# Changes to a nanobody against an Acinetobacter Sel1 repeat protein

The target is a Sel1 repeat family protein from Acinetobacter.

Target sequence: MSYQRAKYFEHLALNTFSKYPTALTESDETNQRNAIWYFLNAALQGYSTAQFKLGMLYLNGQLGLDPNETKAEMWLNLAANQGHSEALDVLNQLQSHYS

Starting nanobody, numbered sequentially along the chain: EVQLVESGGGLVQPGGSLRLSCAASGRTSSIIVMAWYRQAPGKGRELVAGILLDAMKEYADSVKGRFTISRDNAKNTLYLQMNSLRPEDTAVYYCVAKVDPRGPGPFSSPDDYDYWGQGTLVTVSS

Modelled complex:
Amino acid sequence: MSYQRAKYFEHLALNTFSKYPTALTESDETNQRNAIWYFLNAALQGYSTAQFKLGMLYLNGQLGLDPNETKAEMWLNLAANQGHSEALDVLNQLQSHYS
Amino acid sequence: EVQLVESGGGLVQPGGSLRLSCAASGRTSSIIVMAWYRQAPGKGRELVAGILLDAMKEYADSVKGRFTISRDNAKNTLYLQMNSLRPEDTAVYYCVAKVDPRGPGPFSSPDDYDYWGQGTLVTVSS
Repeated sequence: MSYQRAKYFEHLALNTFSKYPTALTESDETNQRNAIWYFLNAALQGYSTAQFKLGMLYLNGQLGLDPNETKAEMWLNLAANQGHSEALDVLNQLQSHYS
Repeated sequence: EVQLVESGGGLVQPGGSLRLSCAASGRTSSIIVMAWYRQAPGKGRELVAGILLDAMKEYADSVKGRFTISRDNAKNTLYLQMNSLRPEDTAVYYCVAKVDPRGPGPFSSPDDYDYWGQGTLVTVSS
């Protein structure tokens, strides 16, 4: 259930209300760490949806990750090699941007 | 498969600074968490600071504002900068690494870490 737990903590991190939303709270940071932890767990177990998600999080620098195209492509390739079509589409877009 | 070697411990006066290093070798690309644990005489092992992947950090309350964890991926080296040292910081400091995502979070229990260094002694005394 690691992917569902990841989505739960992602939801909490994105929906945590702050009266003055100028910076993340400590609970937001904890929810971000937990979301990444469970996405990583699912991706390492081979779930292509989680591999795709982690790839996109690295590509866009979300949930506390710094943008990292090299790591994004690594995860996206793992998902695409399992038949994840959105991962393949993103990889193709990245390749055409370099030409 | 992963080897961790700590260095930088020693004797320092209260208020002083030390920088611990941990050189990682072997299959370092599989590492998902690195952290520093410490064990004072007669006490259990406690988390000092940890880093998930190469970005998301956590610190024990007792060291916040004084210690800084960082990682140099090019050198496969984890650092702990320790400032404003106190006698209660006296302990053996261990570098640890996790390659399997076990436990309810990245920093949940010492039993969830796959690799431990040999430790480096830090003594803070007049």

All structures and binding outcomes here are computed, not measured.

## G103A

What is the expected binding consequence of G103A?

Prediction: Reduced binding. In the starting binder, G103 of CDR3 makes a backbone hydrogen bond to target W37. The mutant cannot be placed reliably, perhaps because the loop needs a shape that glycine adopts more easily than alanine.

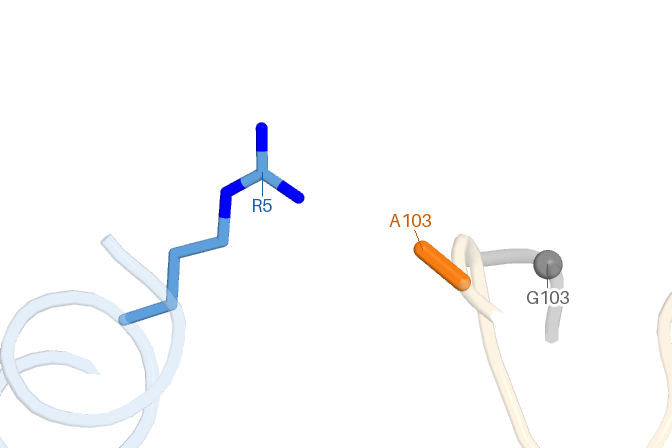
Binder change G103A with target R5, showing the old side chain in gray, the new in orange and the target residue in blue. Only one of the repeated predictions is pictured each time, with dashes for its possible hydrogen bonds; a bond that most other predictions lack is treated as absent in the text.

## M56P/P101V

Would M56P/P101V be preferred over the starting design?

Prediction: No, the start is expected to bind better. Binder M56 in CDR2 rests against target Q32, R33 and I36, while P101 in CDR3 meets target W37, N41 and L44. Both patches change together and the mutant's placement is uncertain, so neither change can be singled out.

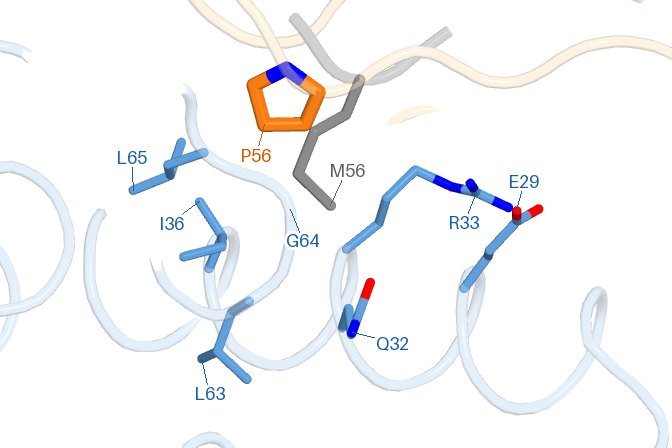
M56P with target residues including Q32, R33 and I36.

## L52F/A55S

Say the binder receives L52F/A55S. Gain, loss, or no real change?

Prediction: Gain. In CDR2, F52 keeps leucine's contacts with target I36 and W37 and also reaches L40, plausibly covering this hydrophobic patch more fully. Binder A55 only grazes target G64, whereas serine brushes G64, L65 and D66. Either change may contribute, and both enter the working design.

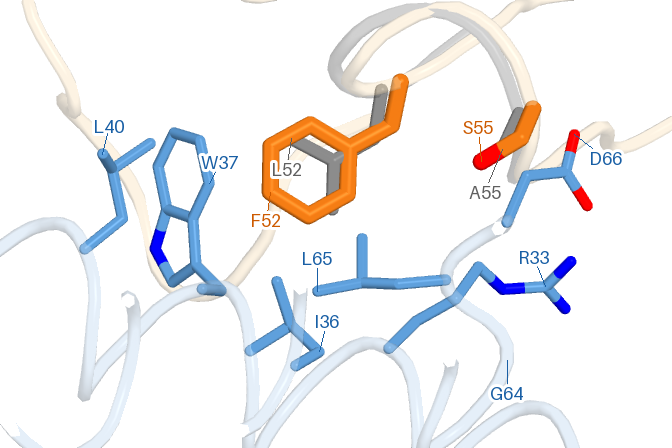
L52F/A55S with target residues including I36, W37, L40 and G64 to D66.

## P101V/F107D

Is P101V/F107D modelled as affinity-enhancing, affinity-reducing or neutral?

Prediction: Affinity-reducing. In CDR3, V101 adds target L40 to proline's contacts, and its backbone hydrogen bond moves from target N41 to W37. Binder position 107 loses its faint contact with target R33. Giving up proline's rigidity or the aromatic ring may outweigh the added packing.

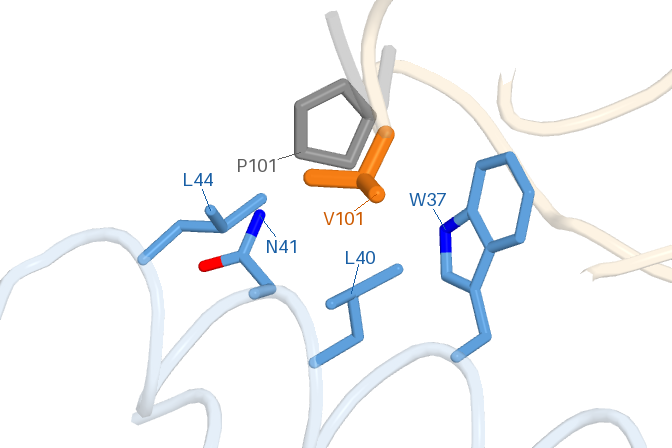
P101V with target W37, L40, N41 and L44.

## K57E/E58T

Is K57E/E58T an upgrade?

Prediction: No, a downgrade. Both CDR2 residues hold target R33, K57 through a backbone hydrogen bond and E58 through a salt bridge. Their replacements only skim it, and loosening both links may explain the loss.

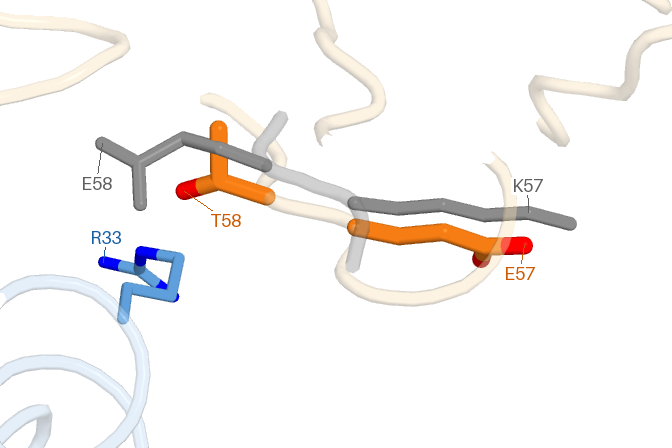
K57E/E58T with target R33.

## F52W/P101S

Is predicted binding preserved, improved or reduced following F52W/P101S?

Prediction: Greatly reduced. Binder W52 adds contact with target R33. Binder S101 hydrogen-bonds to target W37 and N41 but lacks proline's packing against W37 and L44. The binder's I32 and M56 also lose contacts, suggesting that the bulkier ring, the polar serine or both unsettle the fit.

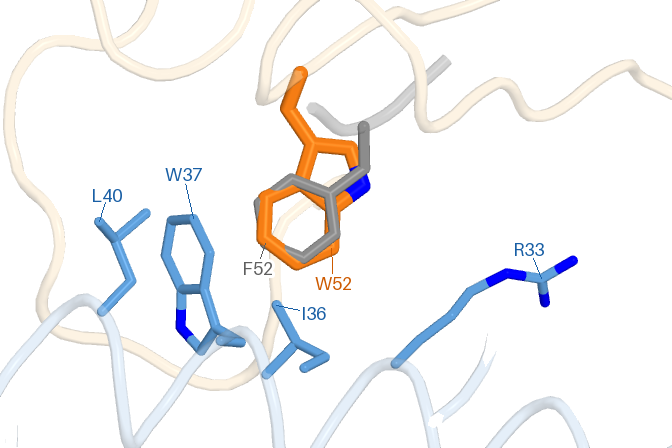
F52W with target R33, I36, W37 and L40.

## R102M

What does R102M mean for computed binding?

Prediction: Reduced binding. This CDR3 position only brushes target W37, whether as arginine or methionine. A positive charge disappears, but the contacts do not explain the result.

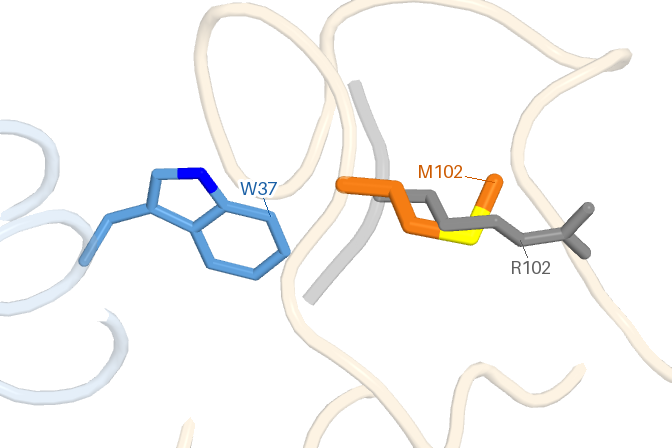
R102M with target W37.

## M56P/D111S

Would M56P/D111S be preferred over the working design?

Prediction: No, the working design is expected to bind far better. Binder M56 lies against target R33, I36 and G64, while D111 in CDR3 has no consistent target partner. Again, no dependable complex emerges with P56. Proline may distort CDR2, although it is never tested alone.

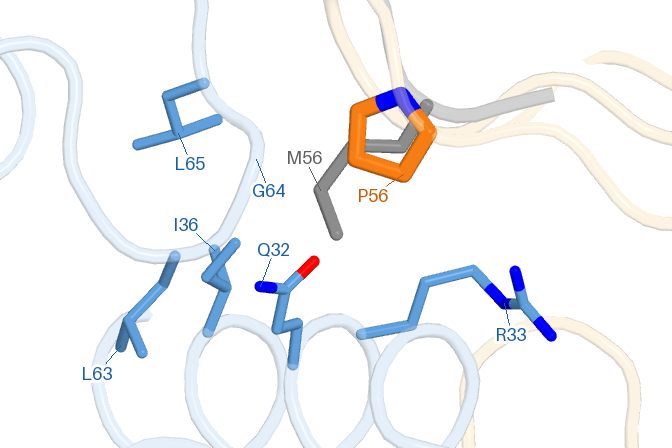
M56P with target residues including R33, I36 and G64.

## F52V/S55M

Suppose the binder carries F52V/S55M. Gain, loss, or no real change?

Prediction: A large loss. The mutant's position on the target is unresolved. Valine may be too short to cover target I36, W37 and L40 as phenylalanine does, and methionine may crowd the target's G64 to D66 loop.

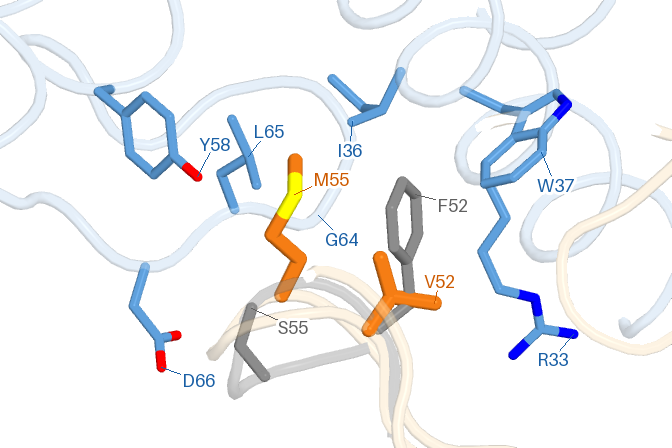
F52V/S55M laid onto the working design's pose, with target residues including I36, W37, L65 and D66.

## D54Q/R102A

Does D54Q/R102A class as enhancing, reducing or neutral for predicted affinity?

Prediction: Affinity-reducing. D54 in CDR2 forms a salt bridge with target K71, which neutral glutamine hardly contacts. Binder position 102 stays marginal to target W37. The lost charge pair is a plausible cause, but R102M shows that position 102 can matter too.

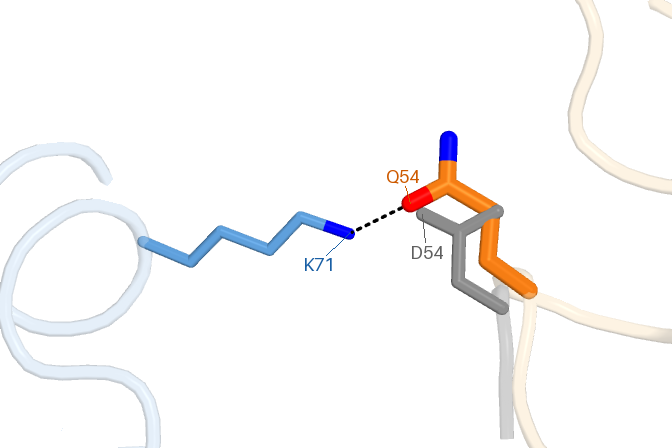
D54Q with target K71.

## E58K/K98M

Does E58K/K98M count as an upgrade?

Prediction: Yes, an upgrade. M98 in CDR3 leans on target W37 as lysine does, and an uncharged side chain may suit that ring better. E58K replaces a salt bridge to target R33 with a nearby like charge, which is normally unfavorable. Elsewhere, binder S55 gains a hydrogen bond to the backbone of target D66, while binder P101 loses its bond to target N41. Credit cannot be divided, and both changes join the working design.

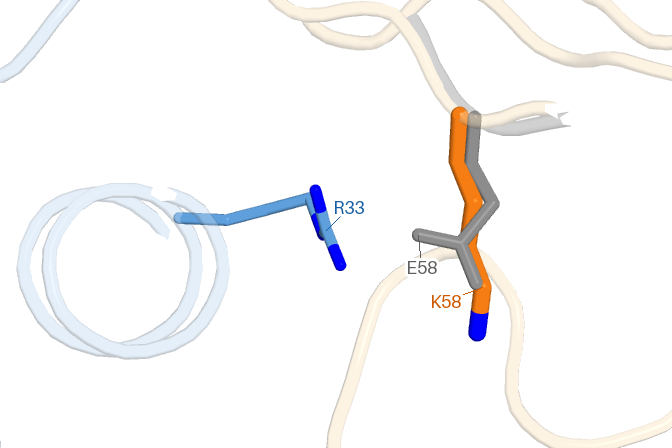
E58K with target R33.

## L53I/K57F

After L53I/K57F, is modelled binding preserved, improved or reduced?

Prediction: Reduced. In CDR2, I53 keeps leucine's contact with target L65 but loses L40, possibly because it branches closer to the backbone. Binder position 57 goes from grazing target R33 to a backbone hydrogen bond with it, but binder S55 loses its bond to target D66.

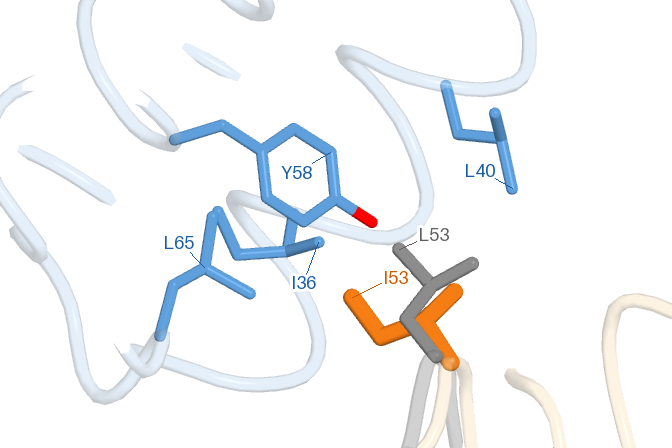
L53I with target I36, L40, Y58 and L65.

## F52I/K57D

What is the expected effect of F52I/K57D on binding?

Prediction: Greatly reduced binding. Binder I52 retains target R33 and W37 but gives up I36 and L40. Binder D57 gains a backbone hydrogen bond to target R33, while binder G103 loses its own to target W37. Poorer hydrophobic coverage probably contributes, though K57D may as well.

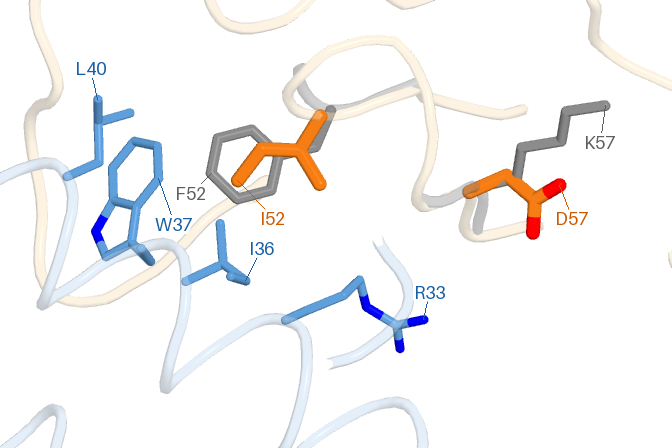
F52I/K57D with target R33, I36, W37 and L40.

## I32Y/P106L

Would I32Y/P106L be favored over the working design?

Prediction: No, its computed binding is far weaker. In CDR1, Y32 meets target L40 and L44 instead of W37 and L40. In CDR3, L106 keeps target W37 but loses R33. Binder L53 also loses its packing against target L40 and L65, suggesting that the larger side chains displace CDR2.

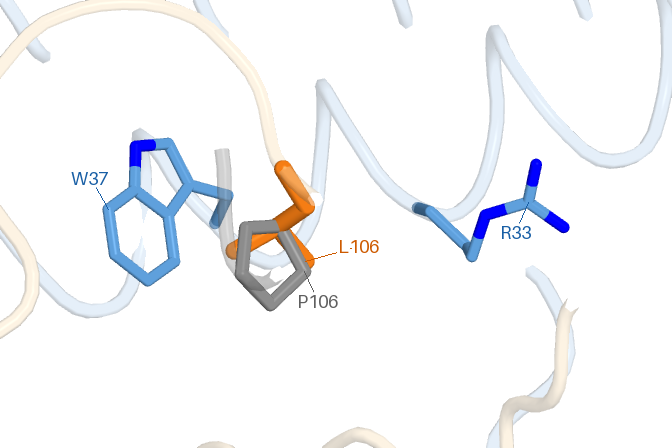
P106L with target R33 and W37.

## L53V/M56W

Say L53V/M56W goes into the binder. Gain, loss, or no real change?

Prediction: Loss. The binder's shorter V53 only skims target L40 and L65, where leucine sits snugly. Binder W56 trades target I36 for L63. A salt bridge from framework K64 to target E26 and a backbone hydrogen bond from binder P104 to target Y38 also vanish, hinting at a wider shift.

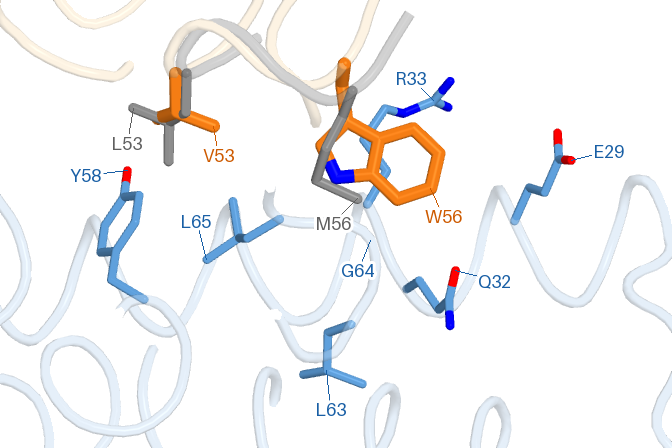
L53V/M56W with target residues including R33, Y58, L63 and L65.

## R102Q

Is R102Q expected to be affinity-enhancing, affinity-reducing or neutral?

Prediction: Neutral. Glutamine grazes target W37 much as arginine does, and binder F52 loses contact with target R33 at no evident cost. Given R102M, polarity may matter more here than charge. The working design keeps R102.

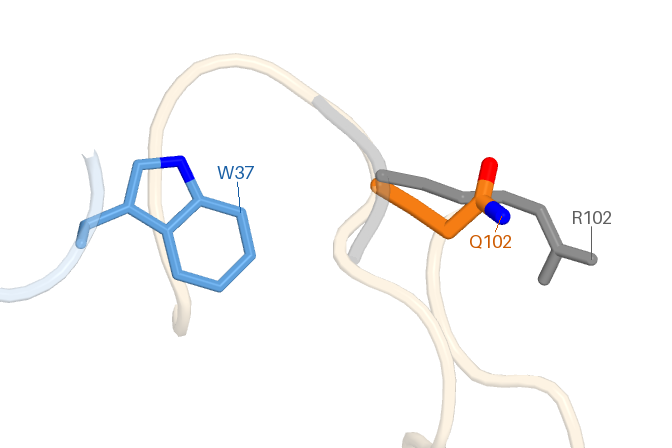
R102Q with target W37.

## M56L

Is M56L an upgrade?

Prediction: Yes, an upgrade. Leucine keeps methionine's contacts with target R33, I36 and G64 but drops Q32. Binder K57 gains a backbone hydrogen bond to target R33, while binder F52 and P106 stop packing against that arginine. The more compact, less flexible side chain may seat CDR2 better. M56L joins the working design.

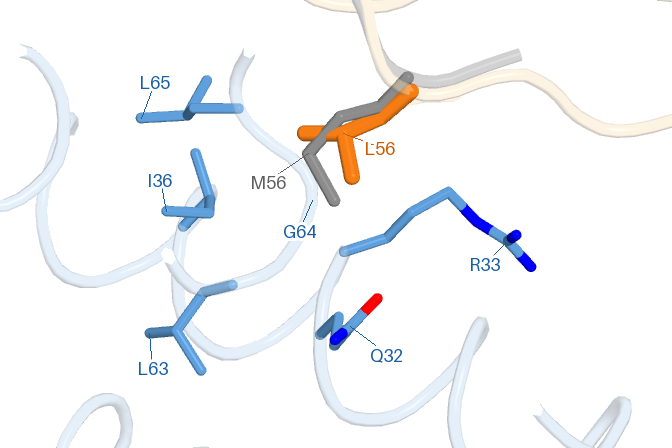
M56L with target residues including Q32, R33, I36 and G64.

## F52M/S55H

Is computed binding preserved, improved or reduced with F52M/S55H?

Prediction: Greatly reduced. Binder F52 covers target I36, W37 and L40, while binder S55 nestles against target L65 and D66, bonding to the latter's backbone. The mutant yields no trustworthy arrangement, so the missing phenyl ring and crowding by histidine are only possible explanations.

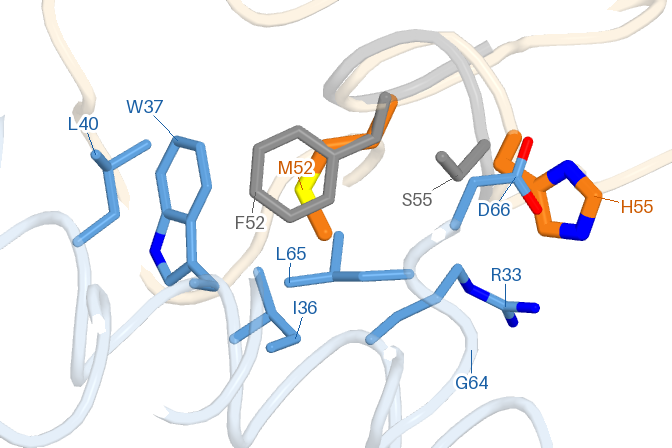
F52M/S55H with target residues including I36, W37, L40, L65 and D66.

## What this target wants from a binder

The best design overall carries L52F/A55S/M56L/E58K/K98M. It has a confidently modelled interface and is predicted to bind far better than the start.

Final sequence: EVQLVESGGGLVQPGGSLRLSCAASGRTSSIIVMAWYRQAPGKGRELVAGIFLDSLKKYADSVKGRFTISRDNAKNTLYLQMNSLRPEDTAVYYCVAMVDPRGPGPFSSPDDYDYWGQGTLVTVSS

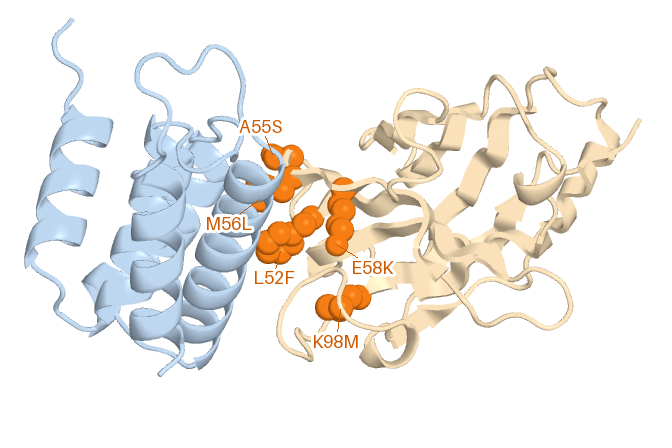
The final complex, with the target pale blue, the binder pale orange and side chains that differ from the start as orange spheres.

The predictions favor hydrophobic cover for the target's helical patch of I36, W37, L40 and L44. CDR2 supplies phenylalanine at 52 and leucines at 53 and 56, CDR1 supplies I32, and CDR3 surrounds target W37 with M98, P101 and P106. Binder G103 and P104 add backbone hydrogen bonds to target W37 and Y38.

Around this core, they favor an acidic residue at binder position 54 for target K71, a small hydrogen-bonding residue at 55 for the backbone of target D66, and a long polar residue at 102. A salt bridge to target R33 appears dispensable, at least alongside binder M98.

In the binder, they disfavor alanine at 103 and methionine at 102. On evidence from paired changes only, they also argue against replacing F52 or P101, beta-branching at 53, bulk at 55, and proline or tryptophan at 56.